Interviewer: The target is the Bacteriophage T5 Orf172 DNA-binding domain-containing protein from Moniliophthora roreri, possibly just one domain of it.

Target sequence: MDTTILVPLSTVDRPGYIYCYHVVEDRNGIFLFKVGQTCRALQKRIKEWGWCSSREQEWYLDTVWVDRCHKVKHLVHLALIELGFACMEEYCAECDIIHIEIFGIPNANAWRDEIKPLIEDMDCLVNWMY

Starting minibinder sequence: SSKSLKVELDEKKEGGLLRIVIKLEKKDGSKFTEEDLDLIARLLSFIIKNASMFIDSTFTLGPKGNEATIRLKRKSGDDDDELVQKFEDIINN

Predicted structure:
């Protein structure tokens, strides 16, 4: 008999990409990275998001597909905060929404050095747990 | 490509690496049309499906939705010309 961990249907996890883009803006040595998730093809997400940005976006195409994308994203966000990287909100006048889950990191190469390795580590941890 | 869309592909072999840059720009400054976005999506789909062949792969979208750049880097090999031709085929239908 399956032991069911009680998880609300609205929080049931699924496979997907953990994606990242760099918001290109001069912030005096602080670089802004959006860390999000999508269960759709990444290029469809880029098409949807790219139209509602008033700033240049640099998308990393070597994204990480994970089995439990909401859990992995959540752990990555918690780990980035624990490392001391500010989680920010950015208003976009073109689409009149507030973009969340943007992290300020003092490293222009943070995707390679910090974020992607962290996603891979959290995916490994989550897969070990389940 | 559409009549107003400029697409340039540049490749350079240097130091055992192949670098490919694909630039897309609306000549008249208008935003990308749905047809333009469909081309971009086909280019990105190929790159994402073949991500393991690239050391680096990025897509930059400009702030006005009228220009974009794909930058790729991989170890140069015997199939470089075939790879470049595949991108040309996607661009030209």
């Amino acid at each position: 008999m399956d032991t069911t961990i009680l998880v609300p249907l609205s929080t049931v996890d699924r496979p997907g990409y953990i994606y990242c883009y760099h918001v290109v803006e001069d912030r005096n040595g602080i670089f802004l990275f959006k860390v999000g998730q999508t269960c759709r093809a990444l290029q469809k997400r880029i098409k949807e998001w790219g139209w509602c940005s008033s700033r240049e976006q640099e998308w990393y195409l070597d994204t990480v597909w994970v089995d439990r994308c909401h859990k992995v994203k959540h752990l990555v966000h918690l780990a980035l905060i624990e490392l001391g990287f500010a989680c920010m909100e950015e208003y976009c006048a073109e689409c009149d929404i507030i973009h969340i889950e943007i992290f300020g990191i003092p490293n222009a190469n943070a995707w390679r050095d910090e974020i992607k390795p962290l996603i891979e580590d959290m995916d490994c941890l989550v897969n070990w747990m389940y | 490509s559409s009549k107003s869309l400029k697409v340039e592909l540049d490749e350079k072999k240097e130091g055992g690496l192949l670098r490919i840059v694909i630039k897309l720009e609306k000549k008249d400054g208008s935003k990308f049309t749905e047809e333009d976005l469909d081309l971009i999506a086909r280019l990105l789909s190929f790159i994402i499906k073949n991500a393991s062949m690239f050391i680096d792969s990025t897509f930059t979208l400009g702030p006005k939705g009228n220009e974009a750049t794909i930058r790729l880097k991989r170890k140069s090999g015997d199939d470089d010309d075939e790879l470049v031709q595949k991108f040309e085929d996607i661009i030209n239908n």

Designer: All structures and binding changes here are computed, not measured, and reflect how a model judges each variant's interface.

Interviewer: The first trial changes binder Lys31 to Arg, in a loop that forms a salt bridge with target Glu94. What happens?

Designer: It is predicted to be neutral, so the starting design remains the template. Arginine trades the bridge for packing and a backbone hydrogen bond at target Trp51, perhaps an even exchange.

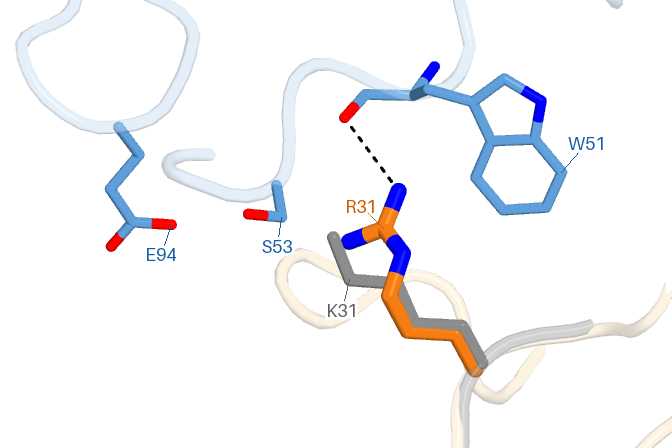
Lys31 to Arg near target Trp51 and Glu94, with the old side chain gray, the new one orange and target residues blue. Here and below, any dashes link polar atoms that lie close in one sampled model; some don't hold up in repeat predictions, and the text doesn't count them.

Interviewer: What about Leu37 to Val, Thr60 to Leu and Leu61 to Phe? The originals touch target Lys47 and Trp51, Glu56, and Gly50 and Gln57, respectively.

Designer: The combination underperforms in silico. Leu60 adds target Glu58 and Phe61 adds Trp51, but binder Asp38 loses its salt bridge to target Lys47. No single edit can be blamed.

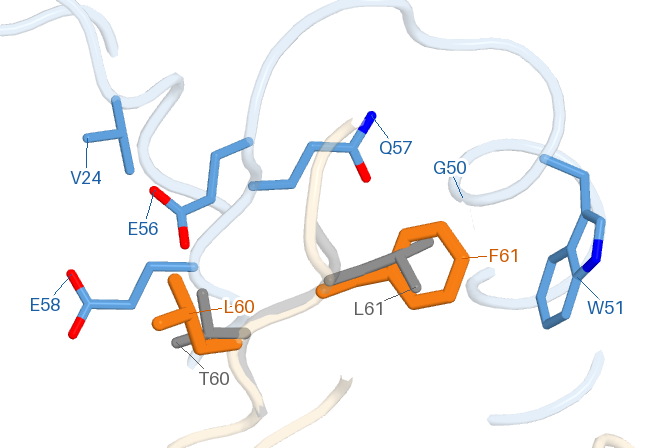
Leu61 to Phe and Thr60 to Leu near target Trp51, Glu56 and Glu58.

Interviewer: And Phe32 to Val, Leu37 to Ile and Pro63 to Val? The first two contact target Trp51, Leu37 also meets Lys47, and the proline lies against Arg55 and Glu56.

Designer: This ranks lower. Ile37 leaves target Trp51, and Val63 swaps Glu56 for Ser54. Binder Glu34 and Asp38 both lose their bridges to target Lys47, which may outweigh new contacts elsewhere.

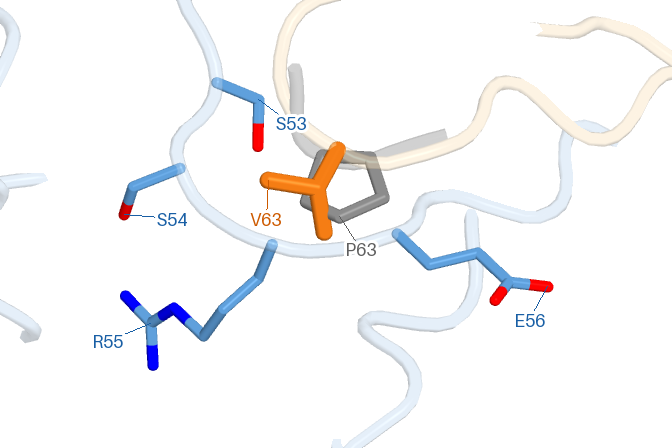
Pro63 to Val beside target Ser54, Arg55 and Glu56.

Interviewer: Binder Ile47, on the first helix, grazes target Leu61. How does Ile47 to Tyr fare?

Designer: It is expected to reduce affinity. Tyrosine packs against that leucine and hydrogen-bonds to its backbone, but binder Ile48 loses target Leu42. The ring may displace neighboring packing.

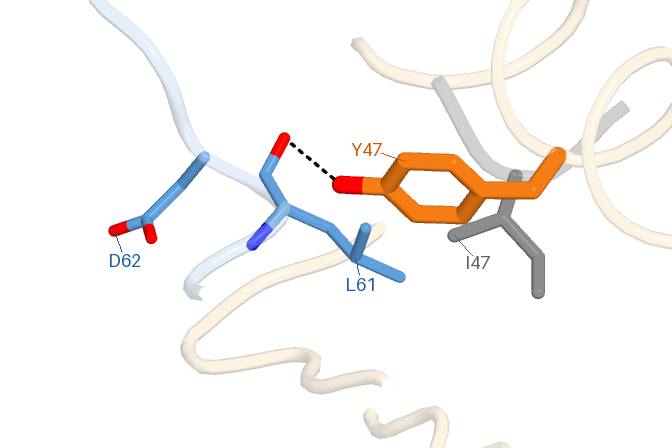
Ile47 to Tyr near target Leu61 and Asp62.

Interviewer: Next is Arg71 to Asn, on the binder's fourth strand, with no lasting target contact.

Designer: That outperforms the template in silico and replaces it. Asn71 makes no steady contact either, though binder Ala51 now meets target Asp62. Any benefit is probably indirect.

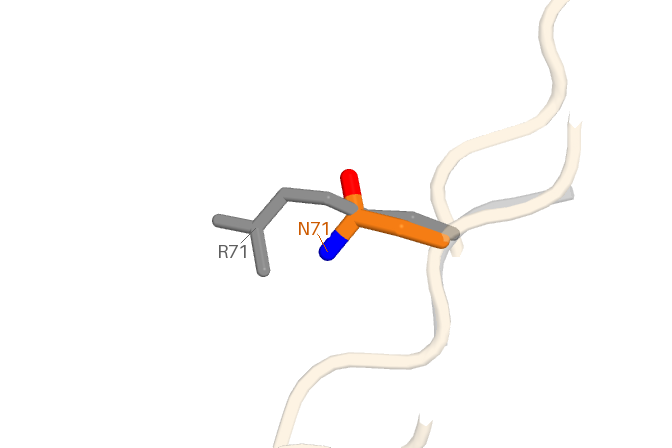
Arg71 to Asn, with no target residue close enough to draw.

Interviewer: Now Leu37 to Ile, Phe59 to Leu and Leu61 to Phe. Binder Phe59 pairs backbones with target Trp59 and packs against Ile46, Trp59 and Leu61; the leucines sit as before.

Designer: Together they are predicted to be deleterious. Phe61 gains target Trp51, but Leu59 retains only the backbone pairing and target Leu61, and binder Ala51 loses Asp62. Thinner packing may contribute.

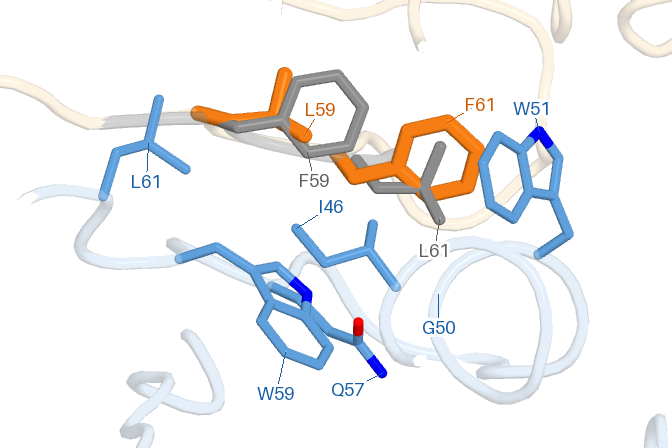
Phe59 to Leu and Leu61 to Phe near target Ile46, Trp51, Trp59 and Leu61.

Interviewer: What of Leu44 to Phe, where the binder helix rests on target Gln43, Ile46 and Leu61?

Designer: It ranks far lower. The ring keeps those partners, but the Asp38 bridge and Ile48's contact with target Leu42 disappear, despite gains at Trp51. The site seems too snug for phenylalanine.

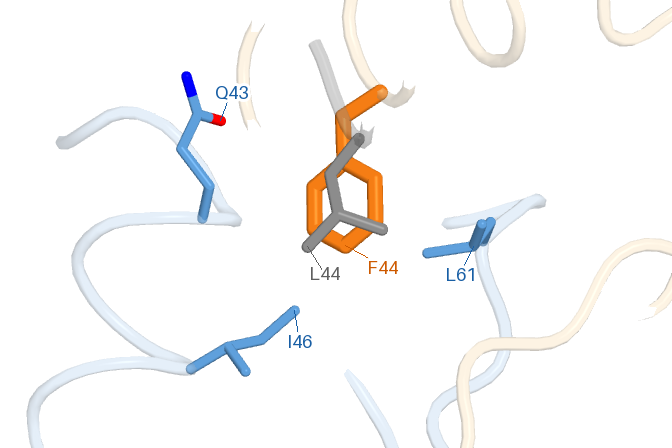
Leu44 to Phe among target Gln43, Ile46 and Leu61.

Interviewer: Then Ile48 to Leu, Ala51 to Asn and Pro63 to Lys? These touch target Leu42 and Leu61, Asp62, and Arg55 and Glu56, respectively.

Designer: The set underperforms in silico. Leu48 adds target Gln43, but Asn51 only brushes its neighbors and Lys63 loses Glu56. Looser contact at those two spots could explain it.

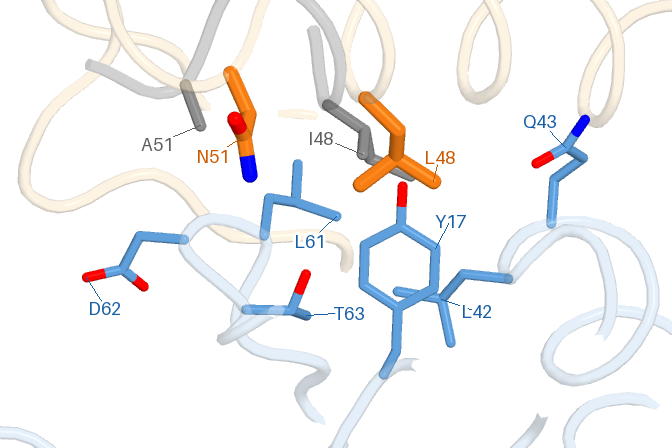
Ile48 to Leu and Ala51 to Asn near target Leu42, Gln43, Leu61 and Asp62.

Interviewer: Consider Ala41 to Lys, Leu44 to Trp and Phe59 to Asp. Ala41 skims target Gln43, while the others share Ile46 and Leu61.

Designer: Predicted affinity falls sharply, and the model cannot place the binder reliably. Extra bulk and a charge against that hydrophobic patch are both plausible causes.

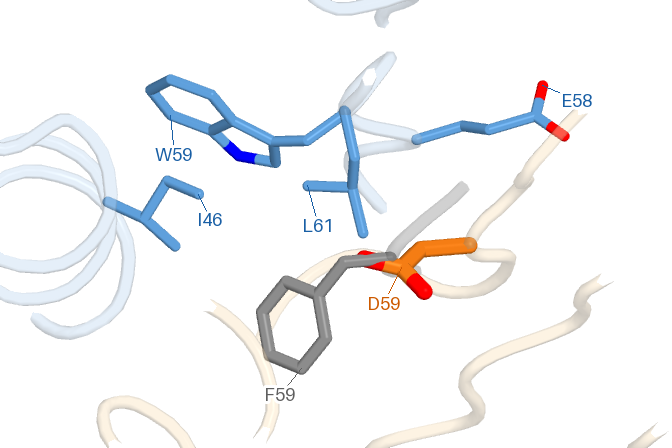
Phe59 to Asp, overlaid on the template's pose, near target Ile46, Trp59 and Leu61.

Interviewer: And Phe59 to Arg alone, at that same patch?

Designer: It is predicted to be strongly deleterious, again without a dependable binding position. Burying a charge among nonpolar side chains is probably too costly.

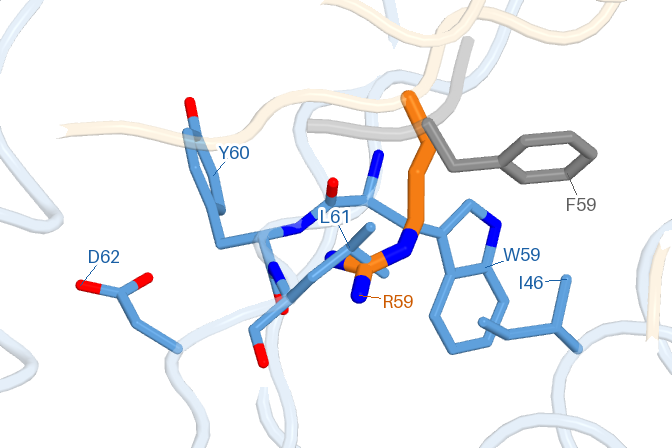
Phe59 to Arg, overlaid on the template's pose, near target Ile46, Trp59 and Leu61.

Interviewer: Binder Ser57, on the third strand, pairs backbones with target Leu61 and packs against it. What does Ser57 to Asp do?

Designer: It ranks much lower. The pairing survives, but aspartate sits close to target Asp62, and binder Ile47 and Ala51 lose their contacts. Repulsion between the acids is the likely reason.

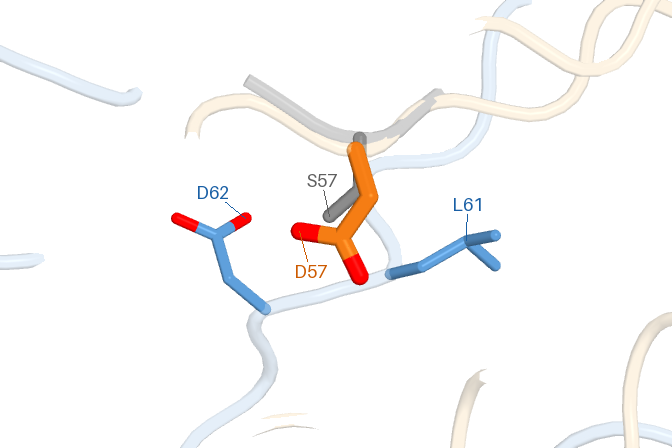
Ser57 to Asp beside target Leu61 and Asp62.

Interviewer: How about Asp56 to Glu, Phe59 to Leu and Asn71 to Thr? Only Phe59 steadily touches the target, at its hydrophobic patch.

Designer: The predicted effect is neutral, and the template stays. Leu59 keeps the backbone pairing and target Ile46 and Leu61. Gains elsewhere, including target Tyr17 and Trp51, may offset losses such as the Asp38 bridge.

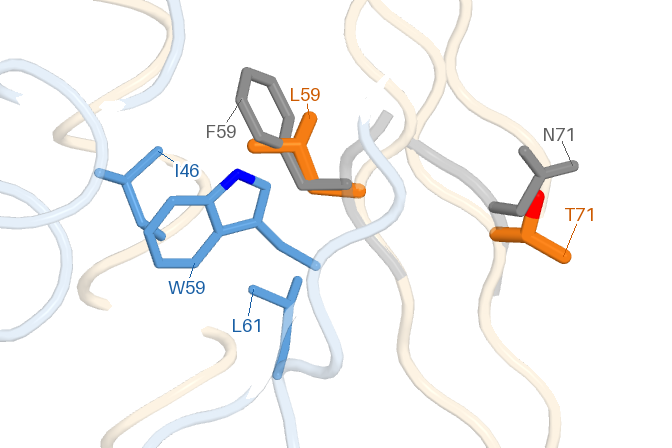
Phe59 to Leu and Asn71 to Thr, with target Ile46, Trp59 and Leu61.

Interviewer: Next come Ile48 to Tyr, Thr58 to Tyr and Leu61 to Asn. The originals meet target Leu42 and Leu61, Glu58 and Tyr60, and Gly50 and Gln57, respectively.

Designer: They underperform badly in silico, leaving no trustworthy arrangement of the complex. Crowding by the tyrosines or loss of leucine's nonpolar surface could be responsible.

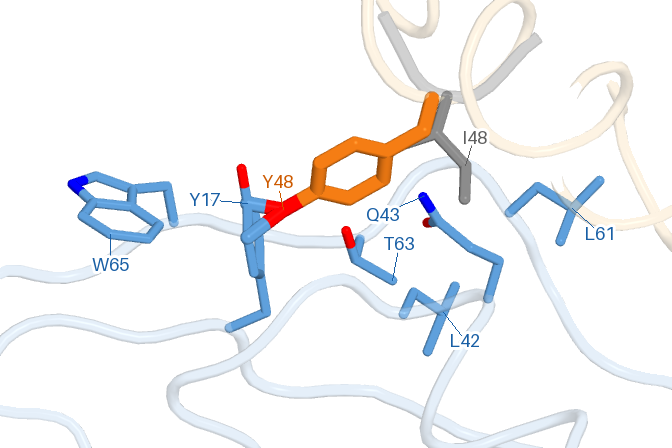
Ile48 to Tyr near target Tyr17, Leu42 and Leu61.

Interviewer: What about Glu34 to Met, Phe59 to Trp and Thr60 to Asn? Glu34 bridges to target Lys47, Phe59 covers the patch, and Thr60 touches Glu56.

Designer: These are expected to reduce affinity greatly. Asn60 hydrogen-bonds to target Glu56 and the tryptophan keeps phenylalanine's partners, but Met34 cannot form the bridge, and binder Leu44 loses Gln43. Lost charge pairing or crowding may be at fault.

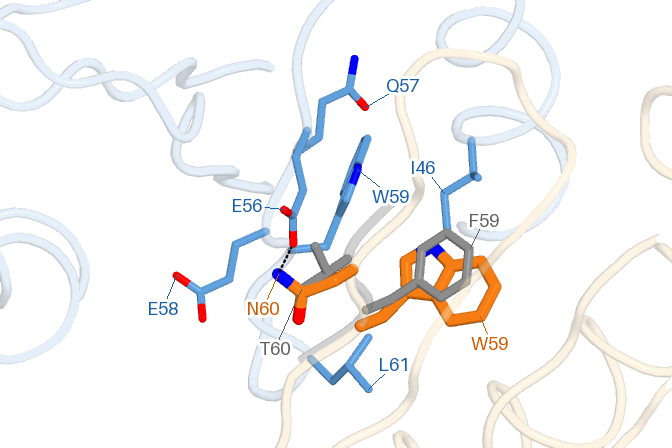
Phe59 to Trp and Thr60 to Asn near target Ile46, Glu56 and Trp59.

Interviewer: Now Ala41 to Ser, Ser45 to Ala and Phe87 to Leu. The first two graze target Gln43; Phe87, on the second helix, has no steady target contact.

Designer: This ranks higher and becomes the template. Ala45 packs against target Gln43, although the Asp38 bridge goes. Alanine suits helices and may fit more closely, but its contribution isn't isolated.

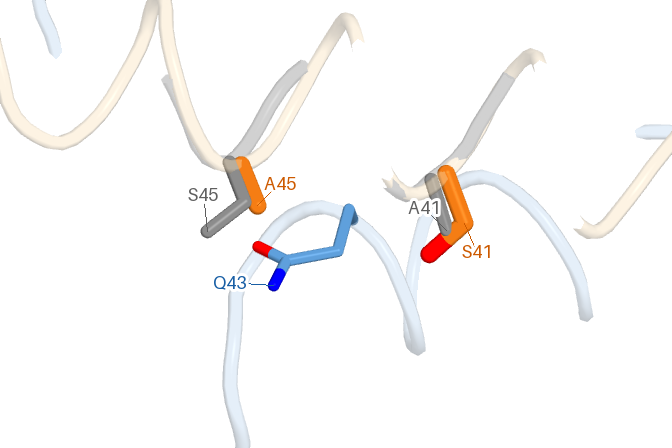
Ser45 to Ala and Ala41 to Ser beside target Gln43.

Interviewer: And Ala45 to Ser, Ile47 to Gly and Phe59 to Thr? They currently pack against target Gln43, Leu61 and the hydrophobic patch, respectively.

Designer: The trio is predicted to be deleterious. Ser45 and Gly47 hardly reach their partners, and Thr59 retains only target Trp59. Packing thins, and glycine may also destabilize the helix.

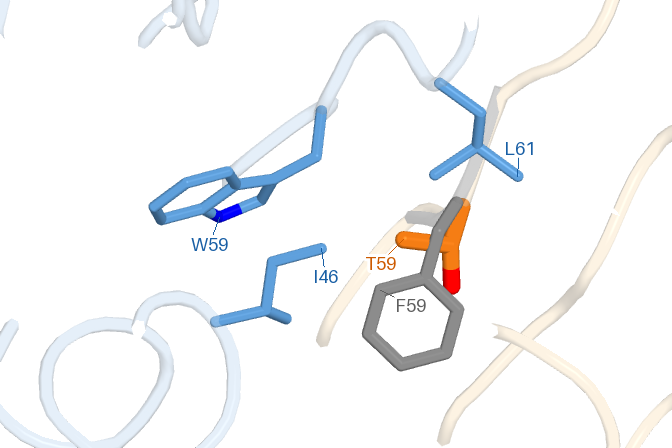
Phe59 to Thr near target Ile46, Trp59 and Leu61.

Interviewer: What about Leu37 to Lys, Ile40 to Met and Phe59 to Val? Leu37 touches target Lys47, Ile40 has no steady partner, and Phe59 covers the patch.

Designer: They are expected to enhance affinity and are carried forward. Lys37 and Met40 both reach target Trp51, and the Asp38 bridge returns. Val59 keeps only target Trp59, which binder Leu61 now also touches. Long, flexible side chains may cover Trp51 better, though the edits share the credit.

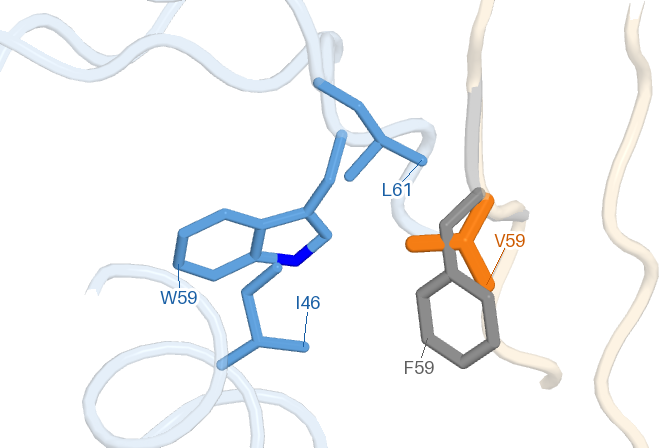
Phe59 to Val near target Ile46, Trp59 and Leu61.

Interviewer: Which design comes out best overall?

Designer: That last one, which ranks far above the start and has a confidently predicted interface.

Final sequence: SSKSLKVELDEKKEGGLLRIVIKLEKKDGSKFTEEDKDLMSRLLAFIIKNASMFIDSTVTLGPKGNEATINLKRKSGDDDDELVQKLEDIINN

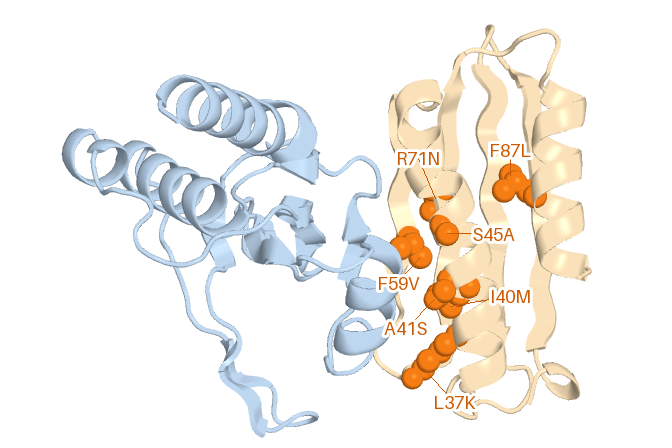
The final complex, with the target pale blue, the binder pale orange and changed side chains as orange spheres.

Interviewer: So what does this target want from a binder?

Designer: The predictions favor a strand whose positions 57, 59 and 61 pair backbones with target Leu61, Trp59 and Gln57. Position 57 suits a small, uncharged residue, and 59 a nonpolar one such as valine or phenylalanine. Alongside, helix residues Leu44, Ile47 and Ile48 supply aliphatic packing on target Leu42, Ile46 and Leu61, while small Ala45 and Ala51 meet Gln43 and Asp62.

The best design also surrounds target Trp51 with Phe32, Lys37, Met40 and Leu61, and pairs acidic Glu34 and Asp38 with target Lys47, although the Asp38 bridge appears dispensable. The predictions disfavor aromatic bulk at binder positions 44 and 47, charge at 59, and an acid at 57 beside target Asp62.